# A nanobody against a DUF1488 family protein

Let's begin with the surface our nanobody covers. The target, a DUF1488 family protein from Burkholderiales, presents an extended N-terminal segment and, beside it, a helical stretch that mixes nonpolar side chains with charged, mostly acidic ones.

The target sequence is: MHAIQMGLNPAMQAVDMVVEIDGRRVKALIPREVFELCLRSPATPEAWLRCCEEHADVLQAAIRRRFAAKPQDQVVVRSSDFGALAPDAEEAPS

The starting nanobody is: QVQLQESGGGLVQAGGSLRLSCAASGNLSGLIKMGWYRQAPGKEREFVAGIFSTGRLKYADSVKGRFTISRDNAKNTVYLQMNSLKPEDTAVYYCAVSLLRRGGGIYVERYWGQGTQVTVSS

Modelled complex:
């Protein structure tokens, strides 16, 4: 079983991400500002997608908070949805 | 095409241990993460532990110190050693892999195993 988890949205300079909340498929848009200001990702499509995967827990929490405040099929994440968050996905020897 | 073969679930008493295994095969190009999720009845699927292609490890707060994820690179197999098990760890545990793909765009594709039941009795 497989599904596309997230993909680049070039028209909106963002990543599209799908999250299930209470059995409902919620589409989330993760704009450039979140990557630059909150997740401190390099400005490349691969880096944004890797960053989303590595920080899925905090992104999902932000999406869930917005959905709980205003249930919608679409959610846009903003930098204001985060407290202090430092990327910790640096390369490390295994 | 990616195939995931899970094993190691079962029934265990509280305080006991289990080790889950997940062997991955097929086209693993672009591998970002191999990991474990779980879903208890009436709850949403939640992240448990993951190992990234960089070697970095992540754990859910609820399992830190009790669970250990590891990988056998030669076999493309990920393991979850679960110690000090509690009744609240009862769930179906799913192996998952995330892969960066290209083709009409750039995207992340995720594959799931069929799941293995872990039941922790008090």
């Amino acid at each position: 079983m497989h599904a596309i988890q997230m993909g680049l949205n070039p028209a909106m300079q963002a990543v599209d991400m799908v999250v299930e909340i209470d059995g409902r498929r919620v589409k989330a848009l993760i704009p450039r500002e979140v990557f630059e200001l909150c997740l401190r990702s390099p400005a490349t499509p691969e880096a944004w997608l890797r960053c989303c995967e590595e920080h899925a827990d905090v992104l999902q929490a932000a999406i869930r908070r917005r959905f709980a405040a205003k249930p919608q099929d679409q959610v846009v994440v903003r930098s204001s949805d985060f407290g202090a968050l430092a990327p910790d996905a640096e390369e490390a020897p295994s | 095409q990616v195939q995931l073969q899970e094993s190691g679930g079962g029934l265990v008493q509280a305080g006991g241990s289990l080790r889950l295994s997940c062997a991955a095969s097929g086209n693993l190009s672009g591998l970002i993460k191999m990991g474990w999720y779980r879903q208890a009845p009436g709850k949403e699927r939640e992240f448990v532990a993951g190992i990234f292609s960089t070697g970095r490890l992540k754990y859910a707060d609820s399992v830190k110190g009790r669970f250990t994820i590891s990988r056998d690179n030669a076999k493309n197999t990920v393991y979850l050693q679960m110690n000090s098990l509690k009744p609240e760890d009862t769930a179906v545990y799913y192996c998952a892999v995330s892969l960066l793909r290209r083709g009409g765009g750039i995207y992340v594709e995720r594959y799931w195993g069929q799941g293995t039941q872990v039941t922790v009795s008090s």

Numbering runs sequentially along each chain, with no antibody scheme. We compare each variant with the parent sequence, meaning the best design so far. However believable they look, the structures and binding effects here are all computed, and none is measured.

## S98N

S98N, in the nanobody's CDR3, leaves predicted binding about the same. Serine hydrogen-bonds to the target's E53 and rests against it, and asparagine does both too. Some contacts with the target's N-terminal segment rearrange, but either small polar side chain appears to serve. We keep serine.

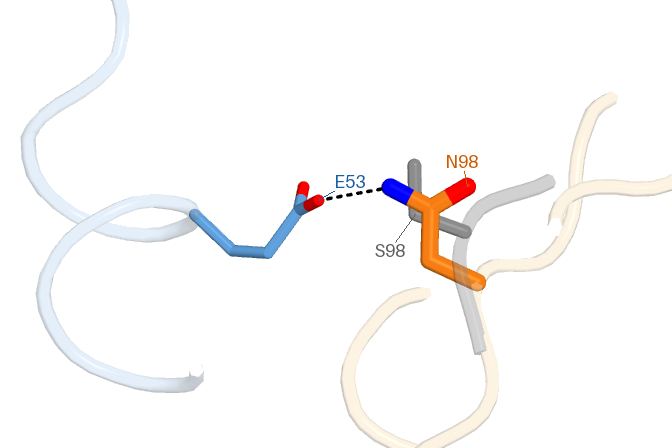
S98N is shown with target E53; in all close-ups the old side chain is gray, the new one orange and the target's residues blue. Each close-up shows one of several predicted models, with close polar atoms joined by dashes; the description keeps to bonds found in a majority of the models.

## L100R

L100R, also in CDR3, is predicted to diminish binding sharply. Leucine lies against the target's E46 and L49, whereas the arginine variant yields no reliable model of the complex. A positive charge might seem attractive near a glutamate, but the result suggests that nonpolar contact matters more here.

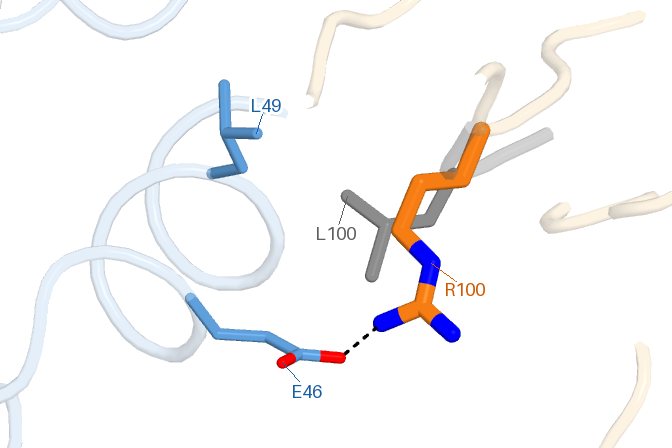
L100R is shown with target E46 and L49.

## I32Q

Moving to CDR1, we find that I32Q underperforms in silico. Isoleucine leans on the target's E53. With glutamine, the binder cannot be placed with confidence, so we have no new contacts to read. Possibly a polar amide is a poor replacement for a hydrocarbon surface against this helix.

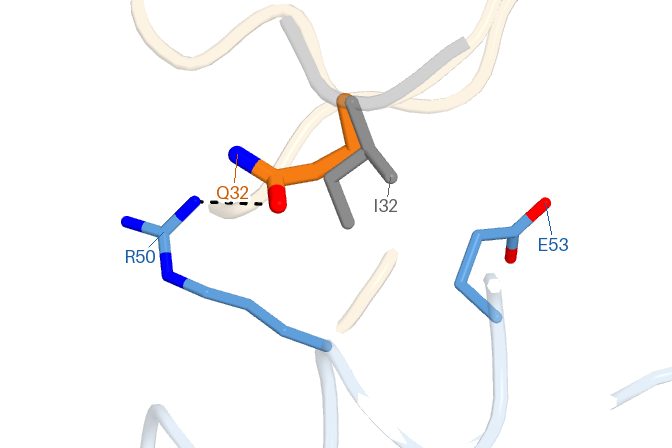
I32Q is shown beside target R50 and E53.

## Y107L

The calculation strongly disfavors Y107L, in CDR3. Tyrosine sits against the target's I4, and with leucine the position of the whole binder becomes uncertain. Leucine is hydrophobic too, so the ring may provide a shape or a support for the loop that it cannot match, though the contacts don't settle this.

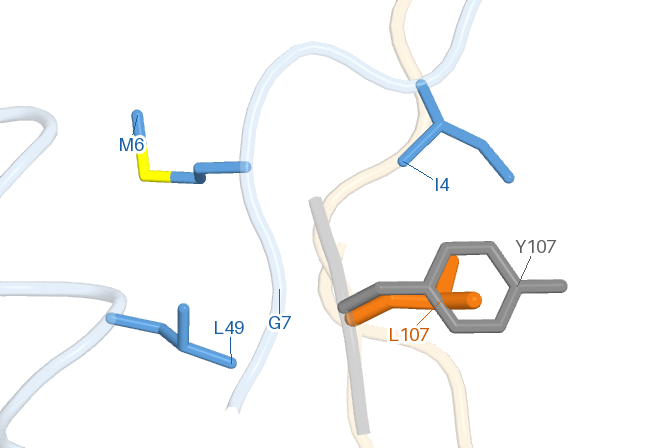
Y107L is shown with target I4, M6, G7 and L49.

## V108F

Next door, V108F is predicted to impair binding severely. Valine's backbone hydrogen-bonds to the target's Q5 and M6, while its side chain nestles against M6 and L49, where strand meets helix. Phenylalanine gives no trustworthy complex. My inference is that the ring is too big to fit while those backbones stay paired.

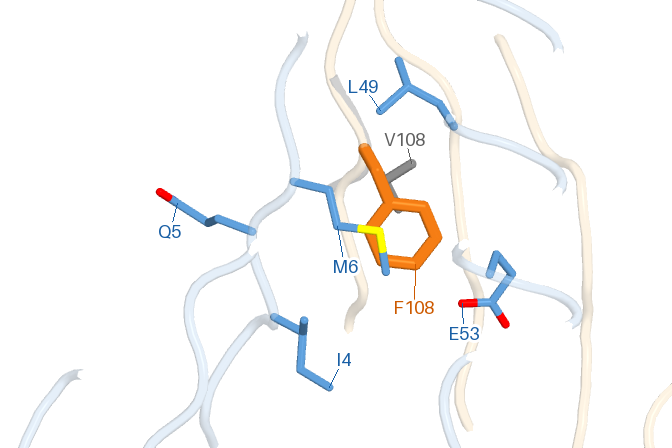
V108F is shown among target I4, Q5, M6, L49 and E53.

## I32L

Back in CDR1, I32L makes no appreciable difference to the prediction. Isoleucine contacts the target's E53, and leucine reaches both E53 and R50. Those long charged side chains have hydrocarbon stems, which either isomer can presumably cover. The parent sequence is still our starting design.

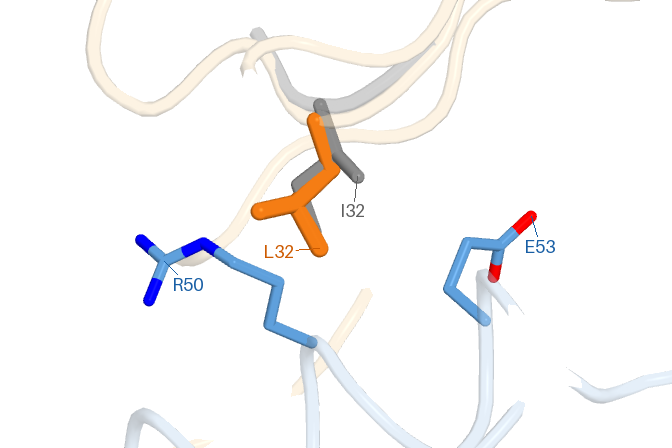
I32L is shown against target R50 and E53.

## I106L

I106L, in CDR3, is predicted to boost binding. Isoleucine makes a backbone hydrogen bond with the target's L8 and touches P45 and L49. Leucine keeps all of that and adds side-chain contact with L8 and E46. It branches one carbon farther from the backbone, which probably lets it fill this largely nonpolar patch better. This variant becomes the parent sequence.

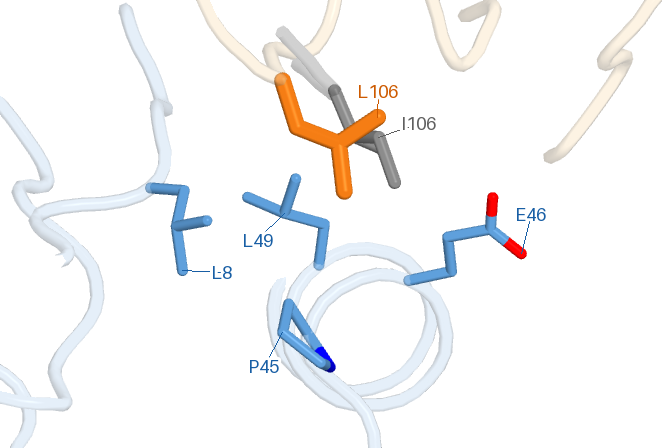
I106L is shown with target L8, P45, E46 and L49.

## I32E

On that new parent, I32E is disfavored by the calculation. Isoleucine now rests on the target's R50 and E53. Glutamate forms a salt bridge with R50, but it leaves E53 and brings negative charge close to the target's E54. The binder's K58 also loses its salt bridge to target D57. The new ion pair apparently cannot repay those costs.

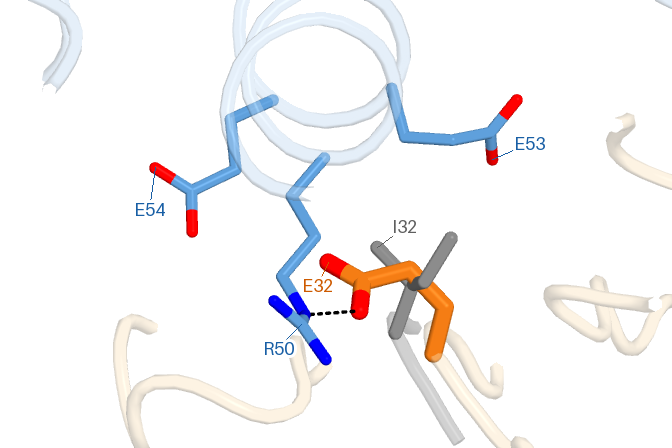
I32E is shown near target R50, E53 and E54.

## L106Y

Predicted binding diminishes with L106Y, in CDR3. Tyrosine preserves leucine's backbone bond to the target's L8 and its contacts with L8 and P45, but gives up E46 and L49. So a larger side chain touches less of the helix, perhaps because a flat, rigid ring cannot follow the surface as leucine does.

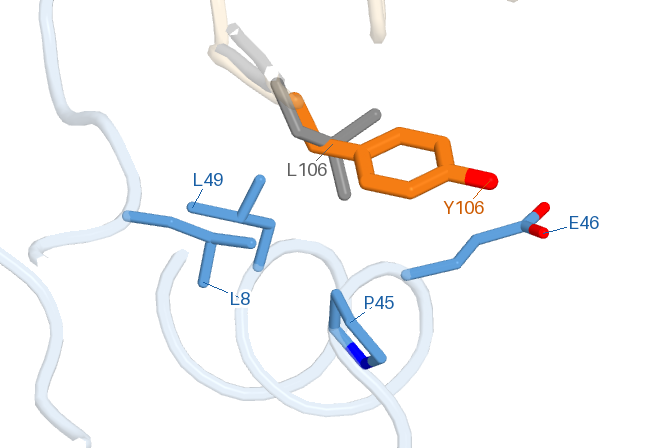
L106Y is shown with target L8, P45, E46 and L49.

## R110Y

Farther along CDR3, R110Y outperforms the parent sequence in silico. In that parent, arginine's contribution is a salt bridge with the target's E53. Tyrosine hydrogen-bonds to E53 and lies against it, while also spreading across A3, I4 and Q5. Elsewhere, the binder's E44 gains a hydrogen bond to the backbone of target D22, and its S98 sits less closely against E53.

A ring that spans the N-terminal segment and the helix seems to be worth more than the charge it replaces. We carry R110Y forward alongside I106L.

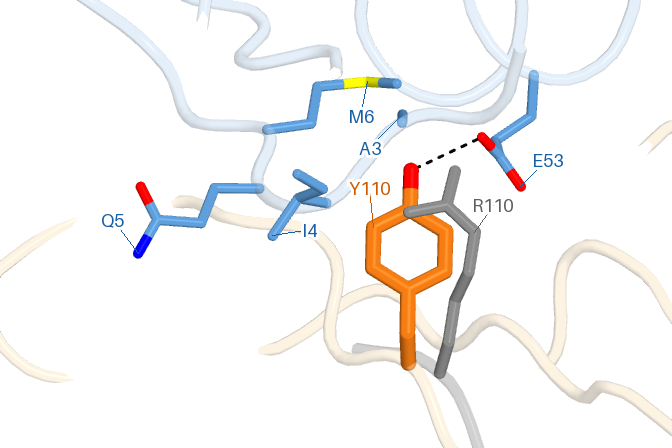
R110Y is shown with target A3, I4, Q5, M6 and E53.

## K58R

K58R, in CDR2, is essentially neutral in the calculation. Lysine forms a salt bridge with the target's D57 and a hydrogen bond to the backbone of E54. Arginine retains both and adds a hydrogen bond to H55. Either positive side chain seems adequate, and lysine stays.

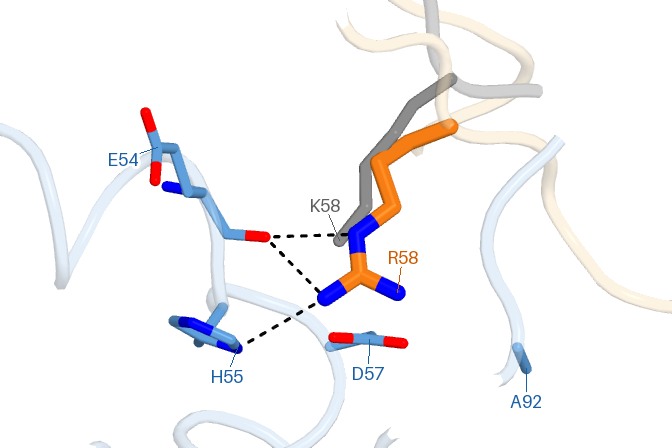
K58R is shown with target E54, H55, D57 and A92.

## I32L on the current parent

With L106 and Y110 in place, I32L performs on a par with the parent sequence in silico. Both isomers cover the target's R50 and E53. The binder's T54 gains contact with target E54, while its L31 and S53 lose hydrogen bonds to R50. These shifts may offset one another, and we retain isoleucine.

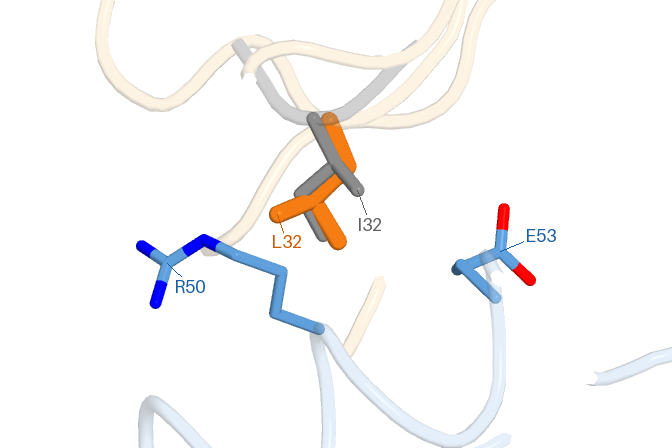
I32L is shown beside target R50 and E53.

## Y110Q

Y110Q, in CDR3, is predicted to impair binding. Tyrosine covers the target's A3 through Q5 and hydrogen-bonds to E53, whereas glutamine only grazes A3, I4 and E53. The binder's framework also loses hydrogen bonds, from E44 to target D22 and from R45 to target M1. Taken with the arginine comparison, this suggests that the ring's broad surface matters and that polarity alone is insufficient.

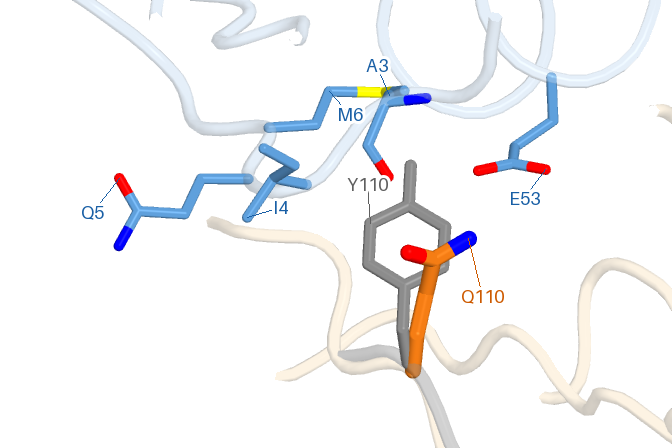
Y110Q is shown with target A3, I4, Q5, M6 and E53.

## T54N

The calculation is indifferent to T54N, in the binder's CDR2. Threonine just brushes the target's E54, and asparagine forms a hydrogen bond with it. Such a bond may gain little if water can satisfy the same groups equally well. The parent keeps threonine.

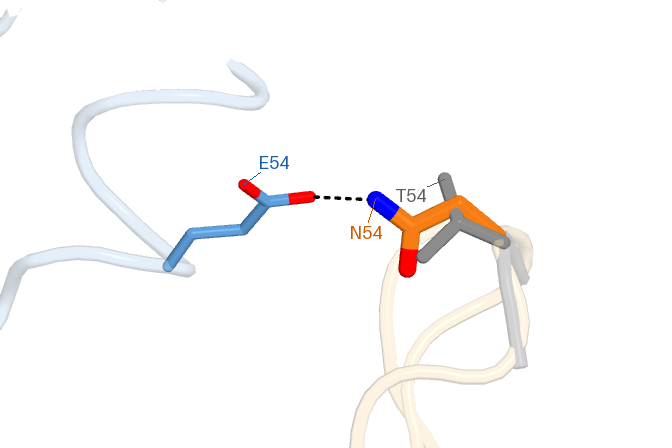
T54N is shown next to target E54.

## G30N

Predicted binding holds steady with G30N, in CDR1. Glycine makes only glancing contact with the target's R50, and so does asparagine. This position appears to lie at the margin of the interface, where the added side chain finds little to do. Glycine stays.

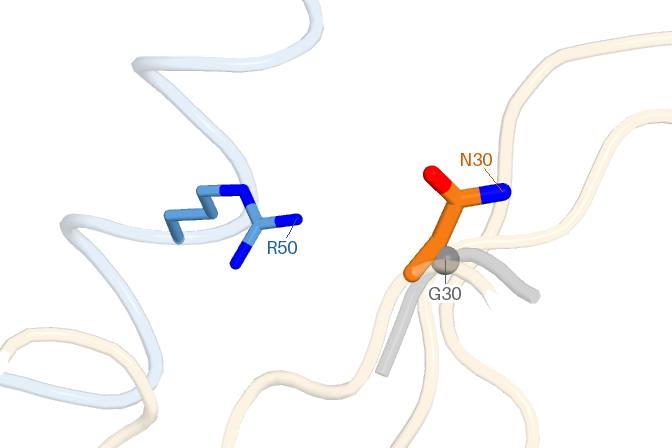
G30N is shown near target R50.

## L106E

L106E, in CDR3, underperforms in silico. Glutamate keeps the backbone bond to the target's L8 and still touches L8 and E46, but it loses leucine's contacts with P45 and L49. It also sets a negative charge beside E46. Lost nonpolar contact and repulsion probably both contribute.

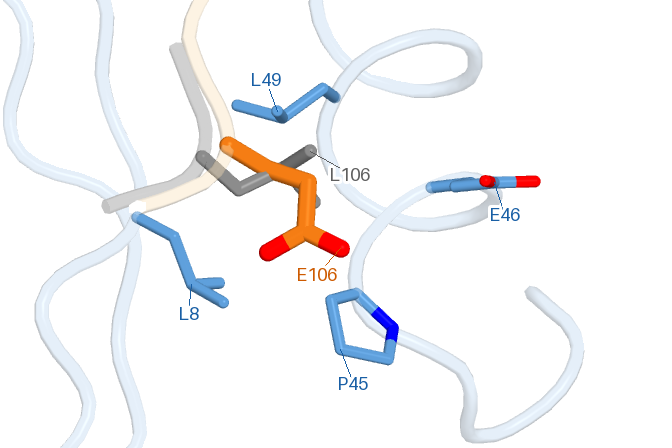
L106E is shown with target L8, P45, E46 and L49.

## F52E

In CDR2, F52E is predicted to diminish binding. Phenylalanine lies across the target's E53 and E54. Glutamate touches only E54, placing like charges together. The binder's K33 and S98 gain contact with E53, but that apparently does not make up for trading a neutral ring for an acid on an acidic surface.

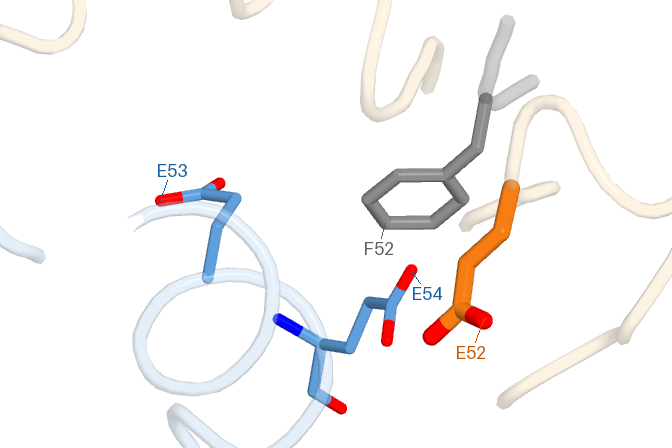
F52E is shown against target E53 and E54.

## I106L+R110Y

The best design overall is I106L+R110Y. It is strongly favored over the starting nanobody by the calculation, and its interface is modelled with confidence.

Its sequence is: QVQLQESGGGLVQAGGSLRLSCAASGNLSGLIKMGWYRQAPGKEREFVAGIFSTGRLKYADSVKGRFTISRDNAKNTVYLQMNSLKPEDTAVYYCAVSLLRRGGGLYVEYYWGQGTQVTVSS

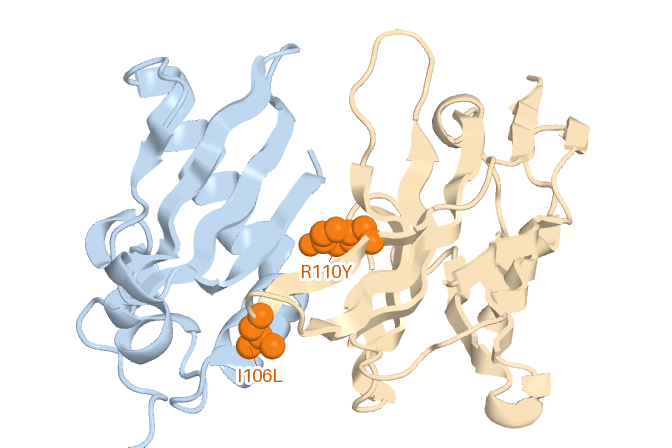
The final complex is shown with the target in pale blue, the binder in pale orange and the side chains that differ from the start as orange spheres.

## What this target wants from a binder

So what do the predictions favor? Above all, they favor a CDR3 that pairs its backbone with the target's N-terminal strand, through binder positions 106 and 108, while its side chains reach the helix. Leucine at 100, leucine at 106 and valine at 108 gather around the target's L49. Tyrosine at 110 links the N-terminal segment to E53. Tyrosine is also preferred to leucine at 107, although it has no clear target contact in the final model.

Along the helix, the predictions favor isoleucine or leucine at binder position 32 and phenylalanine over glutamate at 52. Serine or asparagine serves at 98, and lysine or arginine at 58, while 30 and 54 tolerate asparagine without benefit. The binder's K33, R102 and E44 form modelled salt bridges with target E53, E46 and R64, respectively, but no variant tests their importance.

The substitutions to avoid, by these calculations, are the bulky rings tried at 106 and 108, glutamate at 32, 52 or 106, glutamine at 32 or 110, and arginine at 100. Charged as this surface is, the predicted gains come with closely fitting, uncharged side chains, and an added hydrogen bond or salt bridge is no guarantee of improvement.